Target, the GrdX protein from the Terrabacteria group: MKRGYVIITNNPIVGGALGGKCEVIYITCTYEDILKKIRDKIHLGYRLMSHPLSGSVKPGETPYKSVMLSADANRVDMKSLSMIESAIQSCAKFNFKQDCYDGKILEDFQQVDLSLIKSGIDSAGIG

Starting minibinder, 63 residues: DETRRALEEAERSIPGAPPPLRELFRSILEEYEEKEERGDPSAERLLEALERLYKIIMRLQNQ

Predicted complex (target, then binder):
């Protein structure tokens, strides 16, 4: 059953945790790069169904980001475009070096991001 | 209640954390409080995130 959205993420554990419930597109890339890839999708007509900085308001606070996009494409949604451009601009202002975290800390950040996207899915009117 | 008091106490313990992580914790805490106030059961997911983030911050402060 198609739910009308997909999850776009650079977090390696999201596919295993959510792939049975919805489509998950996993991309090995940086936080900033995942936002830029989401921008490309928005230019193709896909829409943001969650705020790209929901639960994590500033670049460099966490290395992982998961975002809900519409599963269908229509005319370019200017609200989505404005939101993603603002998020990317926020990334350009920070020089936080995320590669300084050890593997245990990275695993904990993966769990933080998973909890955040689960909260967003639950709040999106599912009930 | 006790959960809210525990989170407020944890927030006071993180002033020594790097500013980006302190801001992240406060952002999630604000979202948690909003969801709790309106009875949104997904607030539990945010509590999971806060607990995990607190452990990250404490580990970094002990280095």
């Amino acid at each position: 059953m198609k739910r009308g959205y997909v999850i776009i993420t650079n977090n390696p554990i999201v596919g295993g945790a959510l792939g049975g419930k919805c489509e998950v597109i996993y991309i090995t890339c940086t936080y900033e790069d995942i936002l830029k890839k989401i921008r490309d999708k928005i230019h193709l007509g896909y829409r943001l169904m969650s705020h790209p900085l929901s639960g994590s308001v500033k670049p460099g606070e966490t290395p992982y980001k998961s975002v809900m996009l519409s599963a269908d494409a229509n005319r370019v949604d200017m609200k989505s475009l404005s939101m993603i451009e603002s998020a990317i601009q926020s990334c350009a202002k920070f020089n936080f070096k995320q590669d300084c975290y050890d593997g245990k800390i990275l695993e904990d950040f993966q769990q933080v991001d998973l909890s955040l996207i689960k909260s967003g899915i639950d709040s999106a009117g599912i009930g | 209640d006790e959960t809210r008091r525990a989170l407020e106490e944890a927030e006071r313990s993180i002033p020594g954390a790097p500013p980006p992580l302190r801001e992240l914790f406060r952002s999630i805490l604000e979202e948690y409080e909003e969801k709790e106030e309106r009875g949104d059961p997904s607030a539990e997911r945010l509590l999971e995130a806060l607990e995990r983030l607190y452990k990250i911050i404490m580990r970094l402060q002990n280095q």

The site centers on a helical stretch of GrdX, where nonpolar I105, F109, V112 and L116 lie among polar D108, S115, S119, D122 and S123. Nearby target loops supply E61 and Y101. The binder covers this surface with helices 2 and 3. All structures and effects here are computed, not measured, and rest on how a structure prediction model rates the interface.

The first candidate swaps A to T at position 49 and I to A at position 56, both in helix 3. The alanine touches target L116, the isoleucine target D108 and F109. The modelled interface deteriorates. Both positions keep their partners and the threonine adds target S115, but binder K35 and D40 lose hydrogen bonds, perhaps because the binder shifts.

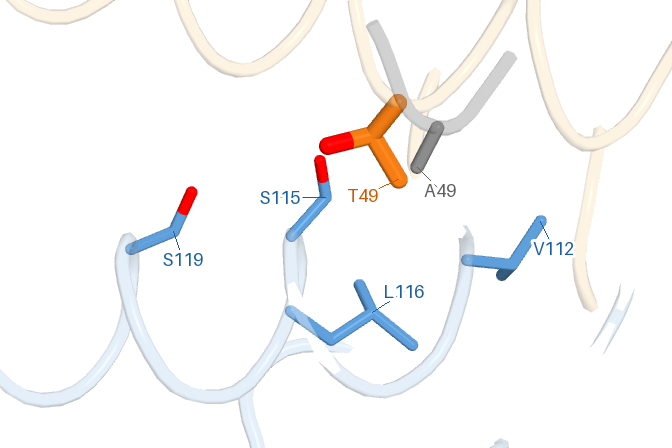
A to T at position 49 beside target S115 and L116, with the old side chain gray, the new one orange and target residues blue. Throughout, dashed lines are the polar contacts of just the one model drawn; only those that persist from model to model count as bonds in the text.

Again from the start, S goes to R at position 42, L to F at 46 and Q to R at 63. The serine hydrogen-bonds to target S119 through its backbone and also to S123, the leucine touches S119, and the terminal glutamine grazes target I105. The calculation disfavors the set. Binder F46 adds target L116 and binder R63 finds no steady partner. Position 42 loses its backbone bond, a possible cost.

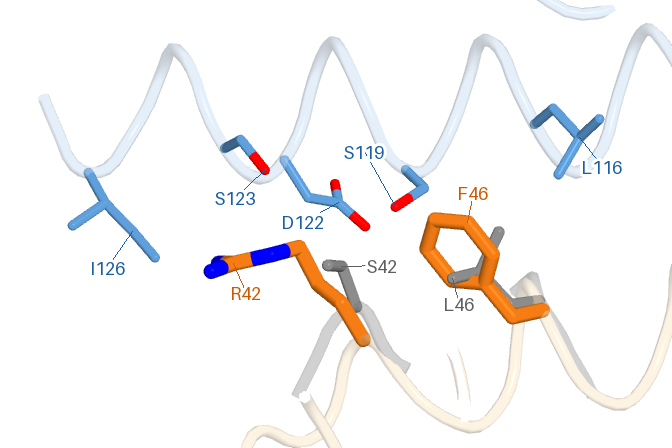
S to R at 42 and L to F at 46, near target L116, S119, D122 and S123.

Next come S to N at position 42, opposite target S119, and R to Y at 59, where arginine pairs with target D102 and lies against K104 and I105. This is predicted to impair binding. The asparagine retains only target D122 and the tyrosine makes little contact, so both ends of helix 3 probably loosen.

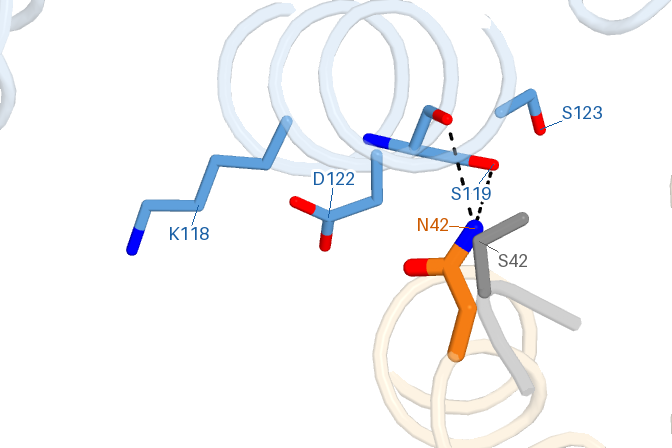
S to N at 42, near target S119, D122 and S123.

Another candidate combines L to M at position 24, S to A at 42 and I to A at 56. On the target, the helix 2 leucine touches E61, the serine S119, D122 and S123, and the isoleucine D108 and F109. The modelled interface improves, and this becomes the parent sequence. Methionine reaches target T62, binder A42 preserves the backbone bond to target S119, and binder A56 keeps both partners. Small side chains may let helix 3 settle closer, though no swap can be credited alone.

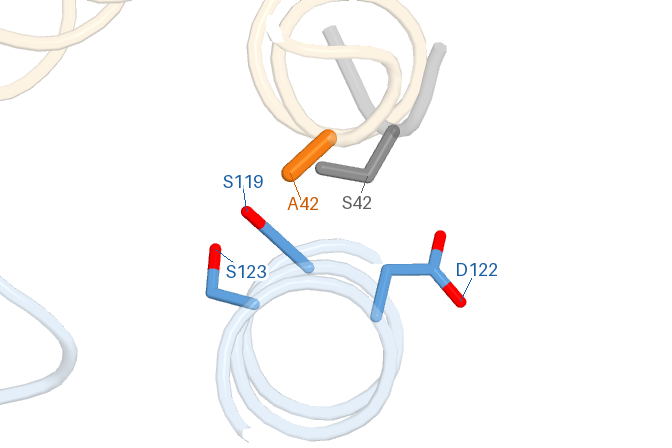
S to A at 42, near target S119, D122 and S123.

P to E at position 20 comes with R to N at 45. The proline skims target G60 and E61, while the arginine, in helix 3, forms a salt bridge with target D122 close to positive K118. Predicted binding is about unchanged, so neither is kept. Glutamate meets target K58 and E61, and asparagine hydrogen-bonds to D122. At each position, attraction and repulsion may roughly cancel.

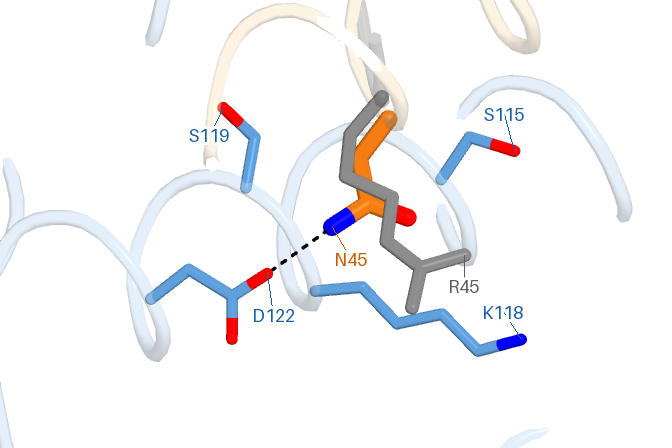
R to N at 45, near target K118, S119 and D122.

The next swaps are L to I at position 21, which touches target E61 and F109, and R to F at 59, which lies on target K104 and I105 and now pairs with D108. By the model, this candidate is far less likely to bind. It cannot be placed reliably, so new contacts are unknown, although phenylalanine cannot supply the salt bridge.

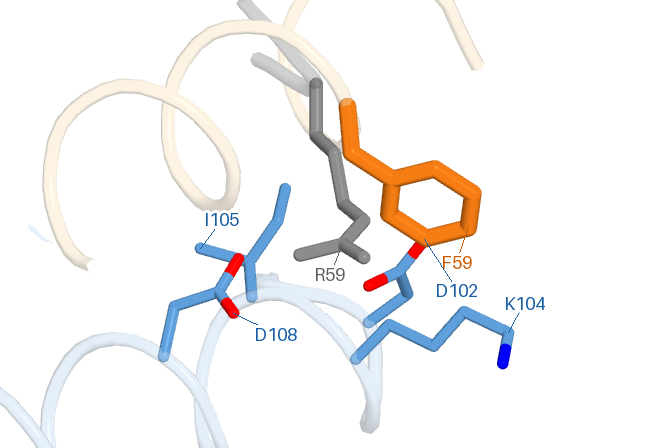
R to F at 59, overlaid on the parent's pose near target K104, I105 and D108.

E to M at position 31 is paired with L to F at 46. The helix 2 glutamate brushes target S54 and G55, and the leucine rests on target S119. The modelled interface deteriorates sharply. Methionine settles on G55 and phenylalanine adds target L116, but binder A42 loses its backbone bond. That bond disappears in both candidates carrying F46, suggesting the ring may displace the helix.

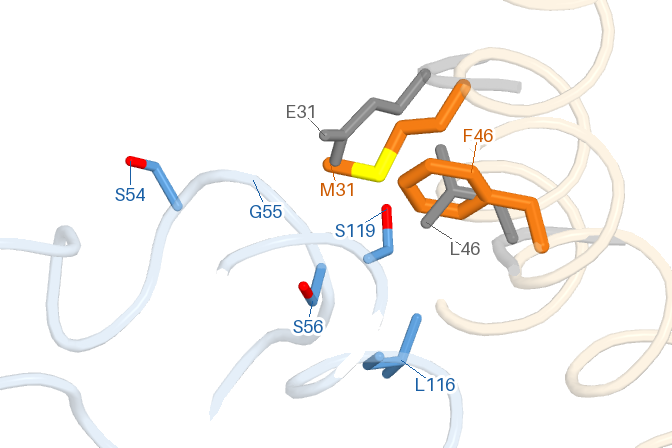
L to F at 46 and E to M at 31, near target G55, L116 and S119.

Three swaps follow: M to E at position 24, R to H at 45 and L to R at 60. On the target, the methionine touches T62, the arginine K118, S119 and D122, and the leucine Y101 and I105. The calculation disfavors them. Glutamate meets target V57, histidine hydrogen-bonds to D122, and the new arginine leaves I105 while pairing with target E61. Binder R52 also loses its salt bridge. Charges probably suit the nonpolar contacts at 24 and 60 poorly.

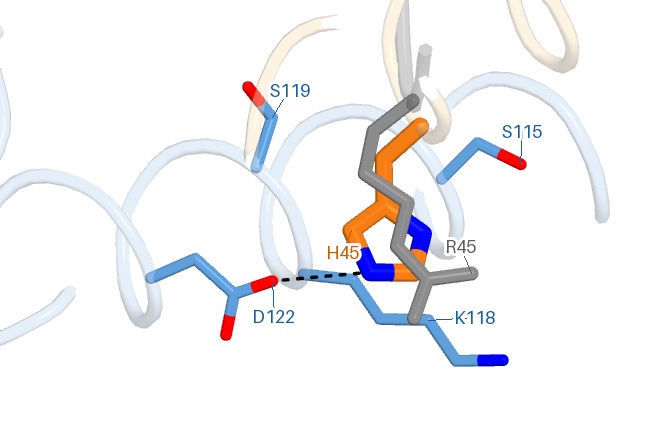
R to H at 45, near target K118, S119 and D122.

I to V at position 28, against target L116, accompanies R to F at 59, the partner of target D108. The pair is predicted to impair binding. Valine still reaches L116, whereas phenylalanine only grazes target I105, making the lost arginine contacts the likelier cause.

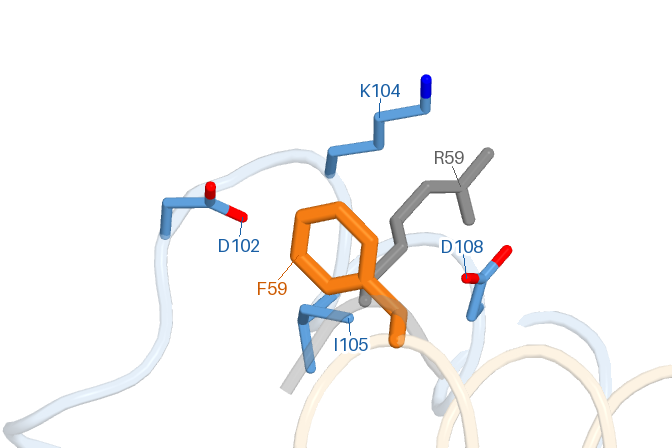
R to F at 59, near target K104, I105 and D108.

Two helix 3 leucines change next: L to I at position 46, on target S119, and L to D at 60, on target Y101 and I105. The calculation strongly disfavors this candidate. No dependable arrangement emerges to explain why, but a carboxylate would plausibly be costly to bury against those nonpolar surfaces.

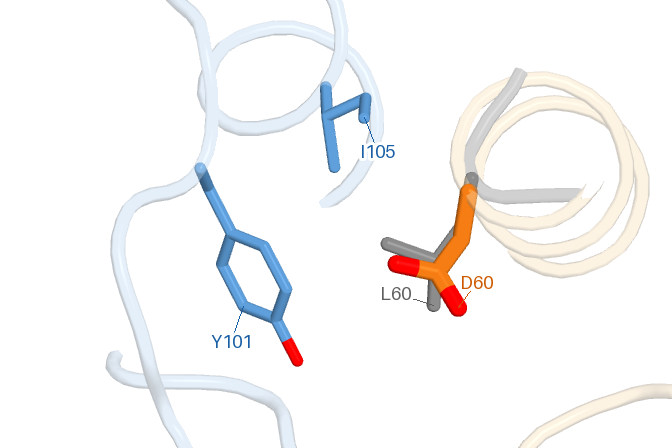
L to D at 60, overlaid on the parent's pose near target Y101 and I105.

E to L at position 51 comes with R to Y at 52. The glutamate has no steady target partner, while the arginine pairs with target D108 and lies across Q111 and V112. Predicted binding improves, and both swaps enter the parent sequence. Leucine stays off the interface, and tyrosine covers Q111 and V112 without the salt bridge. Its ring may fit that patch well, though leucine could also help by stabilizing the helix.

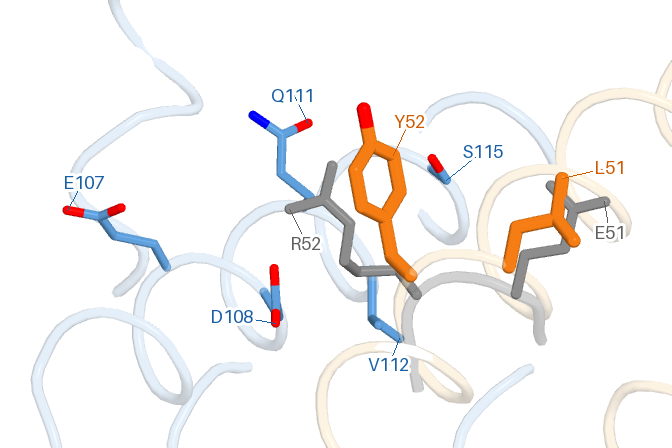
R to Y at 52 and E to L at 51, near target D108, Q111 and V112.

The following candidate takes A to S at position 42, on target S119, and R to M at 59, on target K104, I105 and D108. It is less likely to bind, by the model. Serine bonds to target S123 but leaves S119. Methionine keeps the K104 and I105 contacts without the salt bridge, suggesting that charge matters here as well as length.

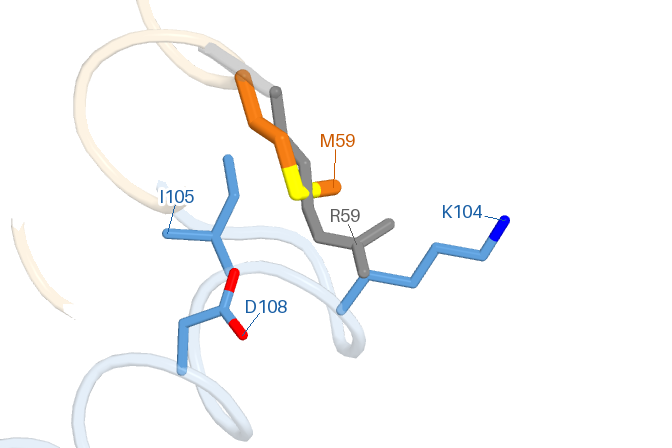
R to M at 59, near target K104, I105 and D108.

E to R at position 8, in helix 1 and off the interface, joins L to I at 60, which touches target Y101 and I105. The calculation favors the pair, and the parent sequence takes both. Arginine makes no steady target contact and isoleucine keeps the same partners, so the contacts do not explain the gain.

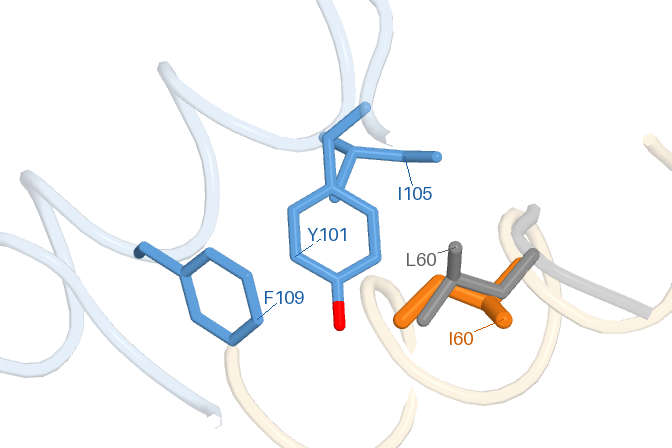
L to I at 60, near target Y101, I105 and F109.

Next are R to H at position 45, the partner of target D122, and A to I at 56, against target D108 and F109. The modelled interface deteriorates. Histidine replaces the salt bridge with a hydrogen bond. Isoleucine keeps the alanine's partners, but its bulk may disturb its neighbors, as binder Y52 loses target V112 and binder I60 loses target I105.

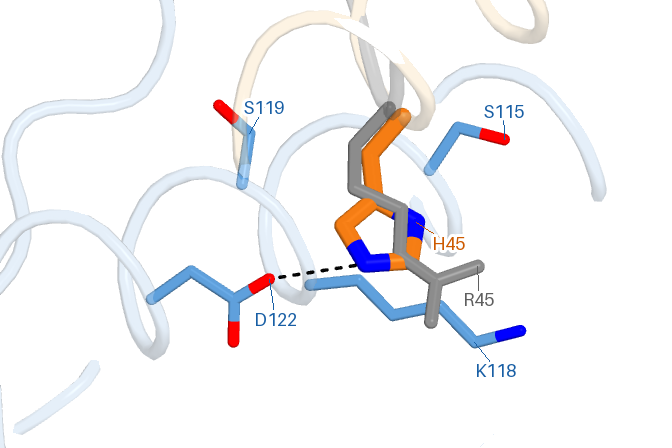
R to H at 45, near target S115, K118, S119 and D122.

I to H at position 28, on target L116, is combined with R to Y at 45, on target K118, S119 and D122. These swaps are predicted to impair binding. Histidine adds a hydrogen bond to the backbone of target G55, and tyrosine keeps the arginine's neighbors. Losing the D122 salt bridge and the backbone bond of binder A42 may outweigh the additions.

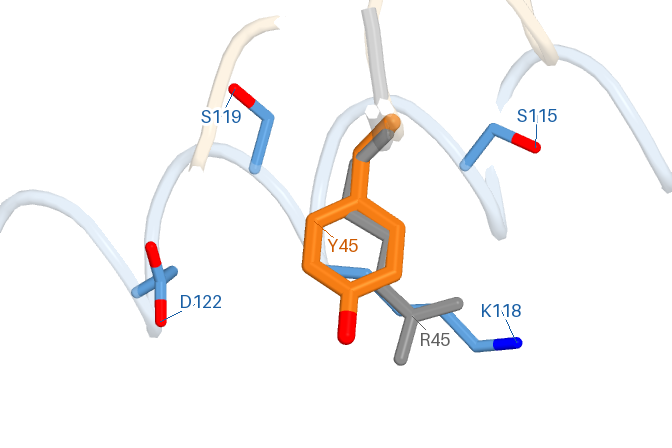
R to Y at 45, near target K118, S119 and D122.

E to K at position 48, which hydrogen-bonds to target S115, comes with K to R at 55, which touches target D108. The modelled interface holds about level, and the parent sequence stays. Lysine scarcely reaches S115 while arginine gains a salt bridge with D108, possibly an even trade.

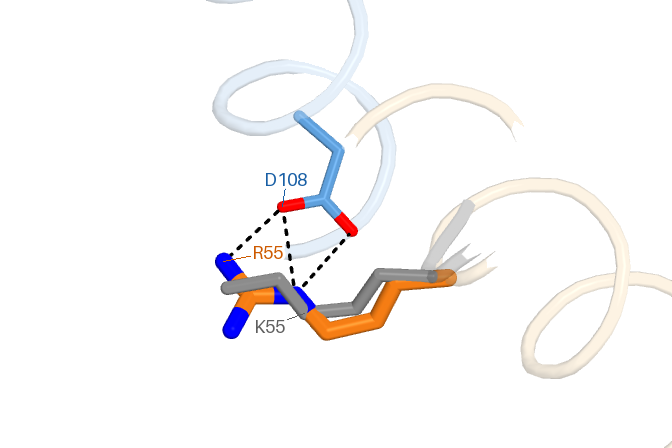
K to R at 55, beside target D108.

The best design overall, far more likely to bind than the start by the model, carries R8, M24, A42, L51, Y52, A56 and I60: DETRRALREAERSIPGAPPPLREMFRSILEEYEEKEERGDPAAERLLEALLYLYKAIMRIQNQ

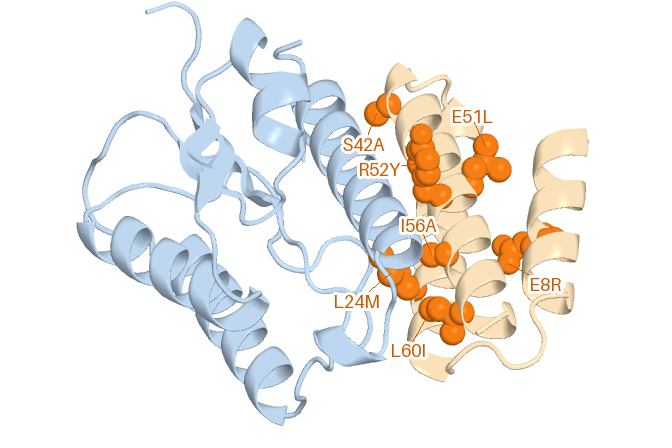
The final complex, with the target pale blue, the binder pale orange and side chains that differ from the start as orange spheres.

Since swaps come in groups, preferences at single positions are inferences. The predictions favor a nonpolar core of binder contacts: L21 on target F109, M24 on target V57 and T62, I28 and A49 on target L116, Y52 on target Q111 and V112, and I60 on target Y101 and I105. They favor alanine at binder positions 42 and 56, with the backbone at 42 bonded to target S119, and arginines at 45 and 59 to pair with target D122 and D108, although asparagine appears tolerable at 45. They disfavor candidates with larger residues at 42, rings at 45 or 46, charges at 24 or 60, or an uncharged residue at 59.